Student: The target is an ATP-binding protein from Succinimonas, possibly a single domain of it: MITIQIPASMEQILVLRKNISEALPEQYRELTFKAELITEELLTNICKYAKNDTTLKVSFACGMSFIDRHPAFLIELADTGNEHNPFIHLKTSGIEGSIEERSIGGVGLHLVEEMASHFVYSWVDSKNKIQIFLNVE

The starting binder is a nanobody, numbered sequentially along its chain: DVQLVESGGGLVQPGGSLRLSCAASESISSFYYMAWYRQGPGEQRELVAVIMSDGRTWYADSVKGRFTISRDNAKNMVYLLMSNLRPEDTAVYYCNRNSGSPWGQGTQVTVSS

Predicted complex (target, then binder):
């Protein structure tokens, strides 16, 4: 897996799409759409709370990996922003359909939760790190 | 904030069809994607369909082959054509976009014999 450093800017989405296209094996090309969409949501989330902070750094990596010994395509984004787990923002009631109680990016991350086969958030080395696994078929 | 207004829901018999509409208060041509979600009674909101700015689409397994998402950038509209509706499709349907907007009121779809 090759890791790249990028600024927190949506202009970088084209670079990330090319990295996905190059890293995803031809036999799993059907995953490209899902991988690109998830990556856009993750980058959008970071850009929203970066708010022009030019010191915020983002790293991106993708490639074939494993989850529980099964092959999967991994998408990893990490940022140097303040600690924030977008997956445990329990201001949404879910059942009651609360709309505005979600954290910034919560709507977009529902999409990630629905599309990913597995996802992990961690706070390591003063970085937010999100890992998304897409099972291959 | 971009305002999103859903419409086109109603009461329909199993096997019937409906077309939902989503009107945006700003141009949708700049959005990376638009999506439909639904929330059934006592359930969490779930993703149903996605359409990207380049026209590519994705569907949840439960609706694949029955639902079609489309967009009309000139009219600032997103649609969900629902065919062969089942009681399990009963829900309030919502649209949204990348980066998230405040949820609209949604539109109720009820599939009942």
């Amino acid at each position: 897996m090759i890791t790249i450093q990028i600024p927190a800017s949506m202009e970088q989405i084209l670079v990330l799409r090319k990295n996905i296209s190059e890293a995803l094996p031809e036999q799993y090309r059907e995953l490209t759409f899902k991988a690109e969409l998830i990556t856009e949501e993750l980058l959008t989330n970071i850009c929203k709370y970066a708010k022009n902070d030019t010191t915020l750094k983002v790293s991106f990596a993708c490639g074939m990996s494993f989850i529980d010994r099964h092959p999967a395509f991994l998408i990893e984004l990490a940022d140097t922003g303040n600690e924030h787990n977008p997956f445990i923002h329990l201001k949404t009631s879910g059942i009651e359909g609360s709309i505005e109680e979600r954290s910034i990016g919560g709507v977009g991350l529902h999409l990630v939760e629905e599309m990913a086969s597995h996802f992990v958030y961690s706070w390591v080395d003063s970085k937010n790190k999100i890992q998304i696994f897409l099972n291959v078929e | 904030d971009v305002q999103l207004v859903e419409s086109g829901g109603g009461l329909v018999q199993p096997g019937g069809s409906l077309r939902l509409s989503c009107a945006a208060s700003e141009s949708i041509s700049s959005f990376y994607y638009m999506a439909w979600y639904r929330q059934g009674p006592g359930e969490q909101r779930e993703l149903v369909a996605v359409i990207m700015s380049d026209g590519r689409t994705w569907y949840a397994d439960s609706v694949k082959g029955r639902f079609t998402i489309s967009r009309d950038n000139a009219k600032n509209m997103v649609y969900l054509l629902m065919s062969n509706l089942r009681p399990e499709d009963t829900a309030v349907y919502y649209c949204n976009r990348n980066s998230g907007s405040p949820w609209g009121q949604g539109t109720q779809v009820t599939v009942s014999s």

Where do they meet?

Tutor: On a mostly helical surface of the target, with hydrophobic residues such as F33, L37 and L111, charged ones such as E36, E40, E41 and K48, and a loop from V107 to L109. All structures and outcomes here are computed, not measured. Each variant is built on and compared with the reference, the best design so far.

Student: Binder R56, in CDR2, rests against target F33 and forms a salt bridge with E36, though it lies near the like-charged R17. What does R56S do?

Tutor: It is expected to hurt badly. The model finds no reliable placement for this variant. Serine is probably too short, and lacks the charge, to replace the link to E36.

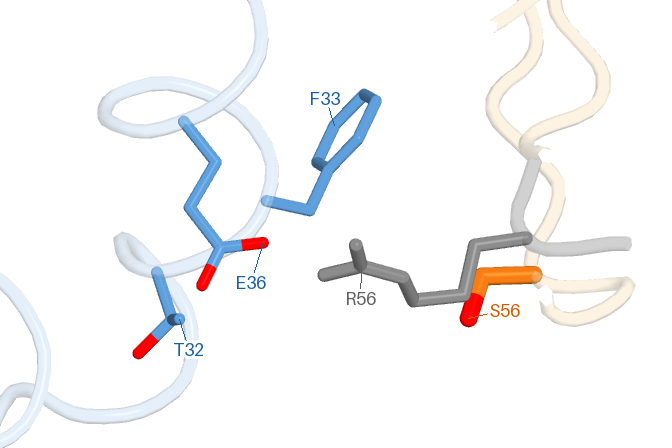
R56S beside target T32, F33 and E36, with the old side chain gray, the new one orange and target residues blue. In every panel, a dashed line is a polar contact in that particular model; the text goes by what most predictions agree on, which may be fewer bonds.

Student: In CDR2, W58 lies against target F33 and M115. In CDR3, the S99 backbone hydrogen-bonds to K48, and G100 grazes K48 and V107. What about W58F, S99P and G100V?

Tutor: That variant is far less likely to bind, by the model, and its position is uncertain. A smaller ring or a stiffer loop could be responsible, but their effects cannot be separated.

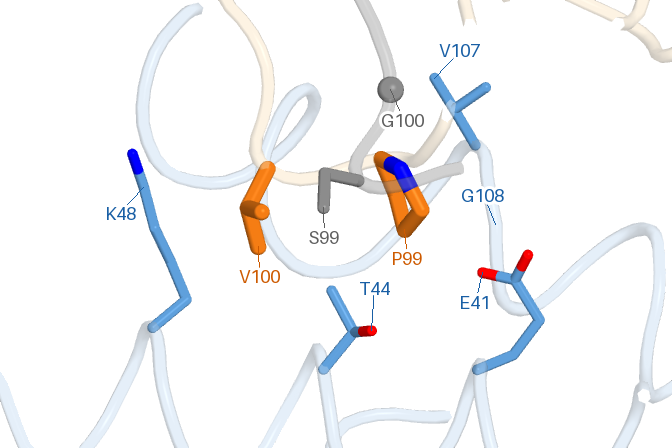
S99P and G100V near target E41, T44, K48, V107 and G108.

Student: Suppose W58V takes that tryptophan off F33 and M115, alongside T57R and S101D, where the old residues only brush target F33 and V107, respectively.

Tutor: Together they are expected to hurt greatly, and no dependable complex emerges. Valine would cover less hydrophobic surface, though the new charges may also matter.

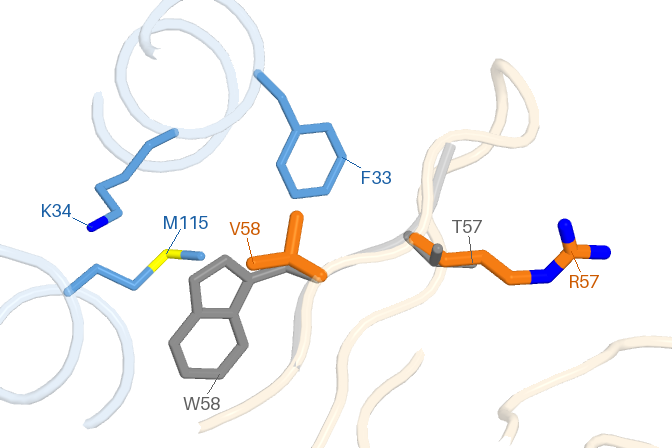
W58V and T57R, laid onto the reference pose, near target F33, K34 and M115.

Student: Y33, in CDR1, contacts target L37, E41 and L111 and hydrogen-bonds to E41. In CDR2, V50 touches L37, and M52 touches F33 and L37. How do Y33E, V50L and M52F fare?

Tutor: By the model, binding becomes much less likely, with no clear docking arrangement. Glutamate beside target E41 suggests repulsion, and the larger CDR2 residues might crowd the interface.

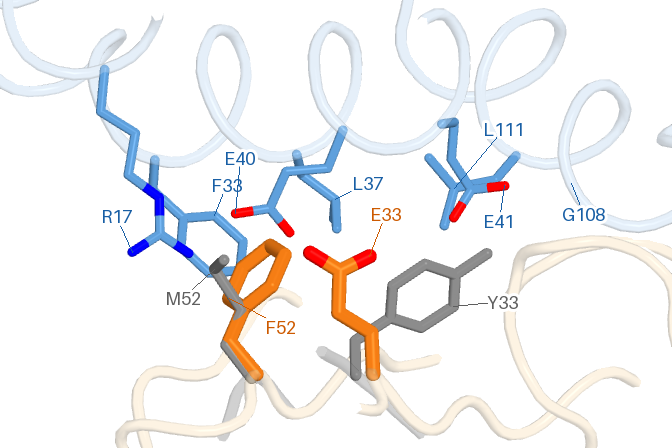
M52F and Y33E, laid onto the reference pose, with target R17, F33, L37, E40, E41 and L111.

Student: And Y33E combined with R56K, at the E36 salt bridge, and G100L, at the glycine skimming K48 and V107?

Tutor: This set is also expected to hurt severely, leaving the placement unresolved. Lysine keeps the positive charge, but with Y33E and G100L present we cannot tell whether it can replace arginine.

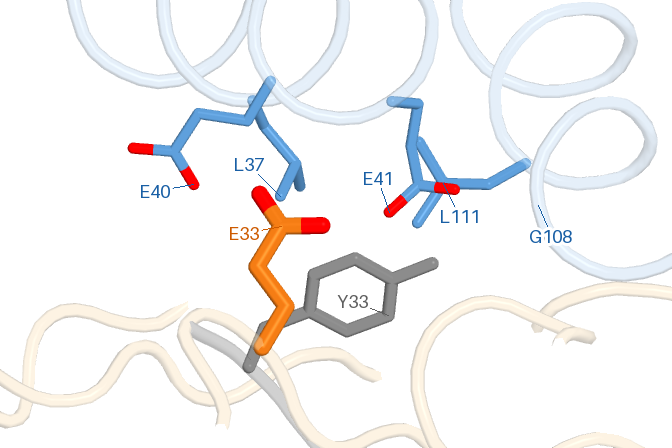
Y33E, laid onto the reference pose, among target L37, E40, E41, G108 and L111.

Student: What if R56Q alone replaces the arginine that meets F33 and E36?

Tutor: It is expected to hurt, though less drastically than serine. The pose is again uncertain. Glutamine keeps some reach and can hydrogen-bond, but cannot form a salt bridge.

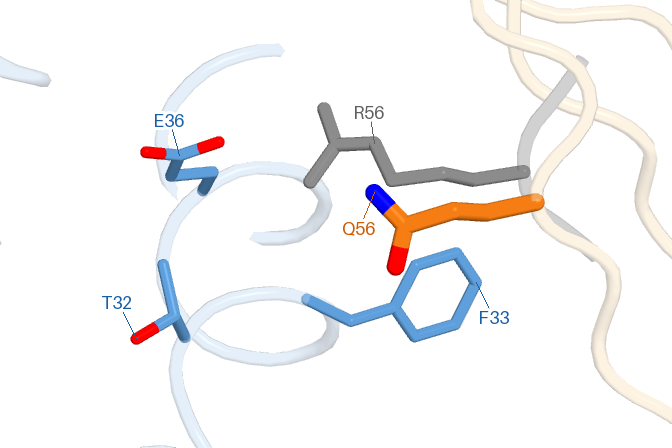
R56Q beside target T32, F33 and E36.

Student: Y32, in CDR1, leans on target M10 and E40. What happens with Y32G?

Tutor: That is expected to help, and it becomes the reference. The binder shifts, and G32 makes only glancing contact with E40. Removing the ring perhaps lets the binder settle better, since the glycine's own contacts explain little.

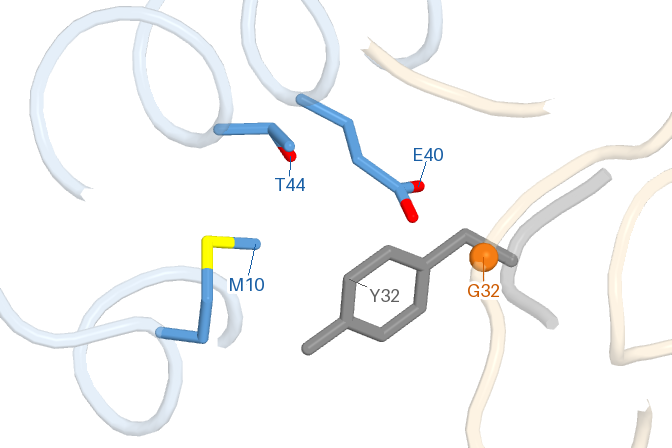
Y32G near target M10, E40 and T44.

Student: In this reference, M34 in CDR1 has no consistent target contact, M52 lies on F33 and L37, and the G100 backbone hydrogen-bonds to K48. What follows from M34R, M52L and G100D?

Tutor: The variant is far more likely to bind, by the model, and all three carry forward. R34 still has no regular partner, and L52 keeps the methionine's contacts. D100 retains the backbone bond and adds hydrogen bonds to target N45, Y49 and the G108 backbone. The pose moves, bringing binder S29 onto M10 and F31 onto E11 and L14, while W103 leaves V107. Aspartate seems suited to that polar spot, but no substitution is isolated.

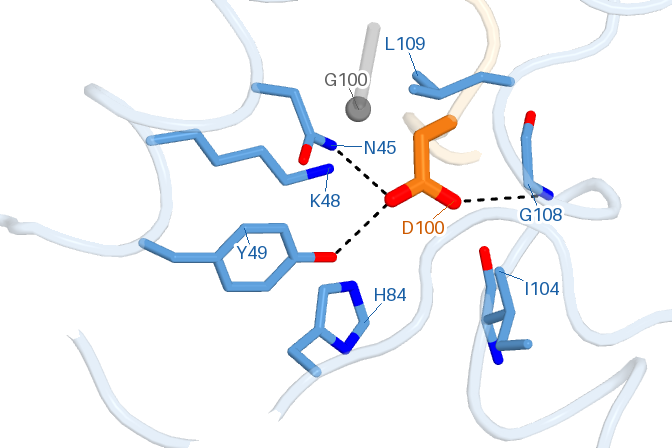
G100D, with the old binder laid onto the new pose, near target N45, K48, Y49 and G108.

Student: Now G32 grazes target M10 and E40, and Y33 contacts L37 and L111 while hydrogen-bonding to E40 and E41. D54, in CDR2, forms a salt bridge with R17 but sits near the like-charged E36. What about G32V, Y33I and D54I?

Tutor: They are expected to hurt substantially. The pose shifts, V32 has no lasting contact, and I33 loses L111 and the hydrogen bonds. I54 touches R17 and E36 without pairing with either, and binder S53 loses its bond to R17. Stripping polar partners from this charged surface is a plausible cause.

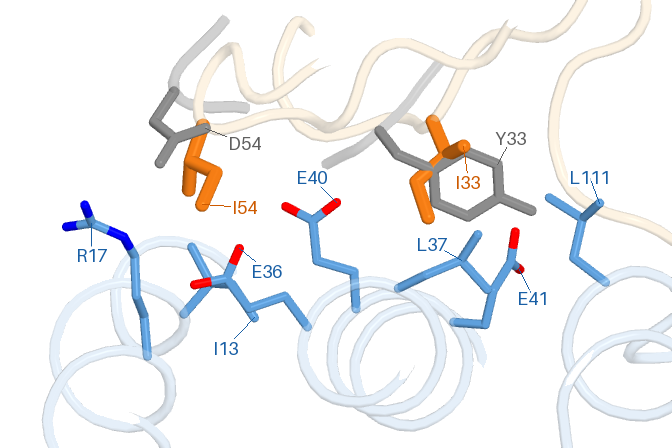
Y33I and D54I with target R17, E36, L37, E40, E41 and L111.

Student: L52 sits against target F33 and L37. How does L52Y compare?

Tutor: It is much less likely to bind, by the model. Tyrosine keeps both contacts and adds a hydrogen bond to E40, but binder Y33 loses its hold on E40, and S29 leaves M10. The bulkier ring apparently disturbs its neighbors at a cost exceeding the gain.

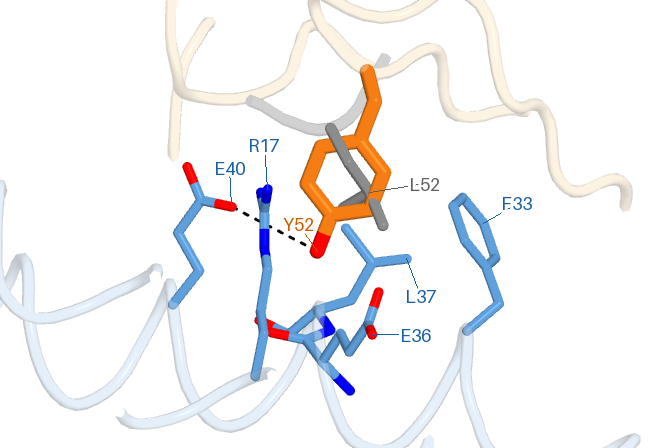
L52Y among target R17, F33, E36, L37 and E40.

Student: R56 still touches F33 and pairs with E36. What does R56Y give?

Tutor: It is expected to hurt a great deal, and the model cannot settle on a pose. A ring might suit F33, but like serine and glutamine it offers E36 no opposite charge.

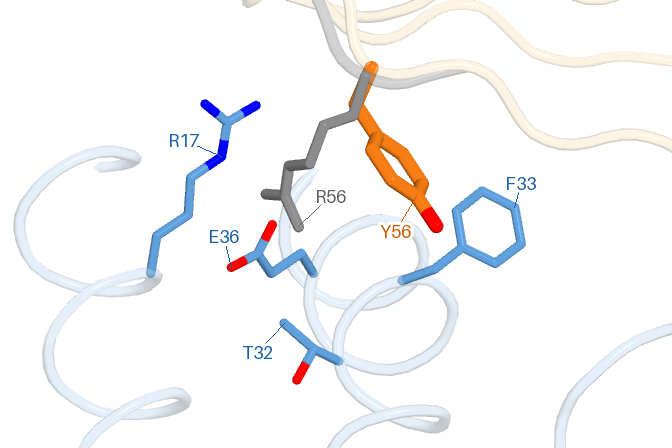
R56Y near target R17, T32, F33 and E36.

Student: I28, in CDR1, makes no persistent contact, while D54 pairs with target R17 close to E36. What about I28V with D54S?

Tutor: The pair is expected to help and becomes the reference. V28 has no regular contact either. S54 gives up the salt bridge but still touches R17, and hydrogen-bonds to E36. Binder L52 gains E36, V50 leaves L37, and R56 moves from F33 to T32, away from R17. Relief of like-charge repulsion is a likely reason, although I28V could contribute.

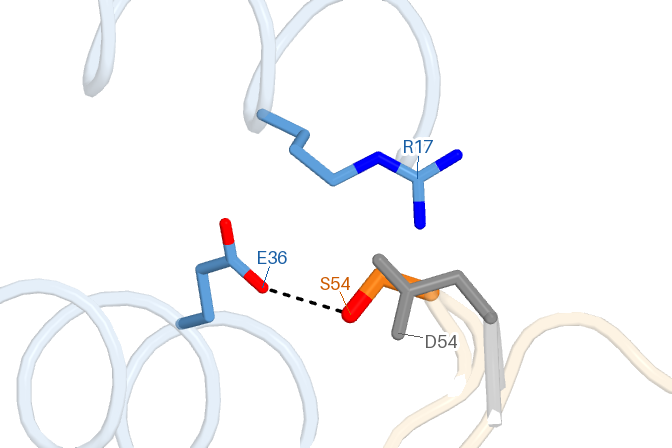
D54S with target R17 and E36.

Student: L52 now contacts target F33, E36, L37 and E40. And L52R?

Tutor: Binding is far less likely, by the model, and no trustworthy pose results. Despite the nearby glutamates, a long charged side chain probably fits poorly against F33 and L37.

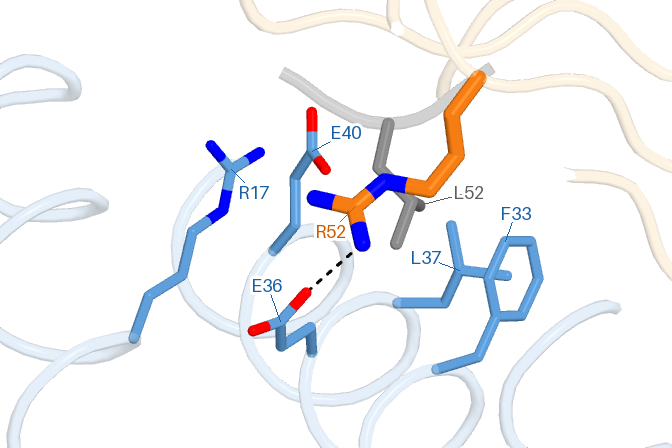
L52R among target R17, F33, E36, L37 and E40.

Student: F31, in CDR1, covers target M10, E11, I13 and L14. S99 now hydrogen-bonds to E41 and the backbones of G108 and H110. What do F31M and S99F do?

Tutor: They are expected to hurt. M31 loses E11. F99 touches E41, N45, P86, G108 and L109, but of the hydrogen bonds only its backbone link to E41 survives. The added surface may not repay the lost hydroxyl, though F31M may share the cost.

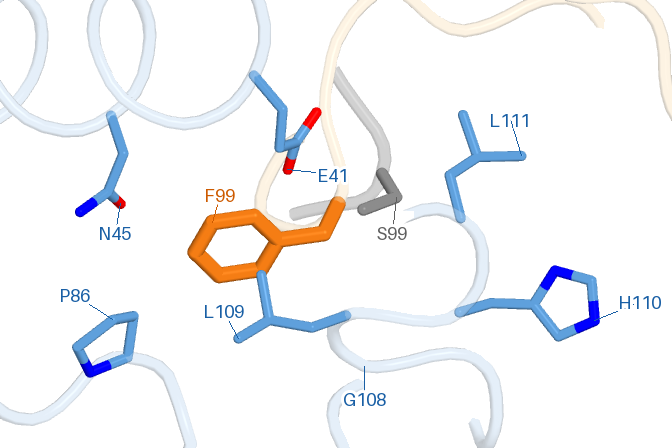
S99F near target E41, N45, P86, G108, L109 and H110.

Student: R56 touches target T32 and pairs with E36, and W58 rests on F33. D100 has a salt bridge to K48 and hydrogen bonds to N45, Y49 and G108. How do R56S, W58F and D100L fare?

Tutor: This variant is much less likely to bind, by the model. In a shifted pose, S56 touches F33, F58 meets F33 and M115, and L100 lies against T44 and K48. Both salt bridges go, as do D100's hydrogen bonds and the pairing of binder D1 with K48. Hydrophobic contact seems a poor exchange for these, though no single substitution can be blamed.

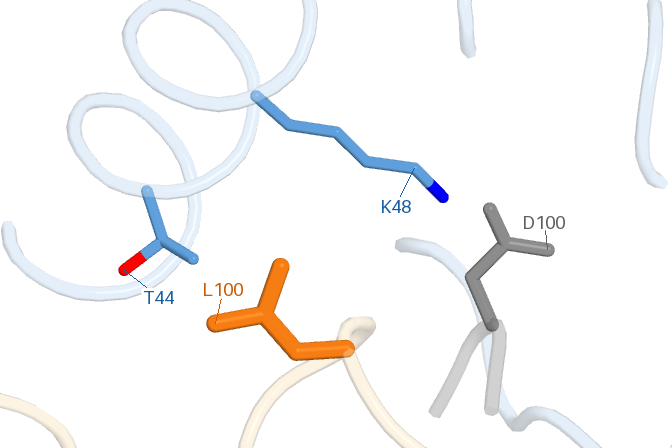
D100L, with the old binder laid onto the new pose, beside target T44 and K48.

Student: Which design is best overall?

Tutor: The one carrying I28V, Y32G, M34R, M52L, D54S and G100D. By the model, it is far more likely to bind than the start, and its interface is confidently predicted: DVQLVESGGGLVQPGGSLRLSCAASESVSSFGYRAWYRQGPGEQRELVAVILSSGRTWYADSVKGRFTISRDNAKNMVYLLMSNLRPEDTAVYYCNRNSDSPWGQGTQVTVSS

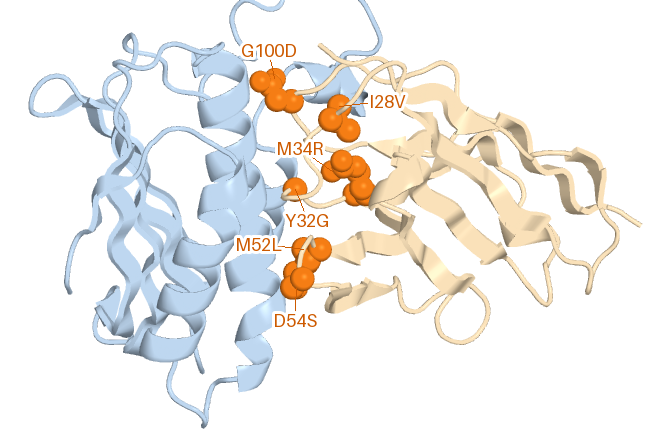
The final complex, with the target pale blue, the binder pale orange and side chains differing from the start as orange spheres.

Student: So what does this target want from a binder?

Tutor: The predictions favor hydrophobic contact bordered by well-matched polar groups. In CDR1, that means F31 over target M10 and L14, glycine at 32, and Y33 spanning L37 and L111 while bonding to E41. In CDR2, they favor moderately sized L52 and aromatic W58 against F33, small polar S53 and S54 near R17, E36 and E40, and R56 paired with E36. In CDR3, N98 and S99 bond to E41, while D100 engages N45, K48, Y49 and G108.

They disfavor a neutral residue at 56 and tyrosine or arginine at 52. With less certainty, since these come only in combinations, they also argue against replacing Y33, shrinking W58, or putting hydrophobic side chains at 54, 99 or 100.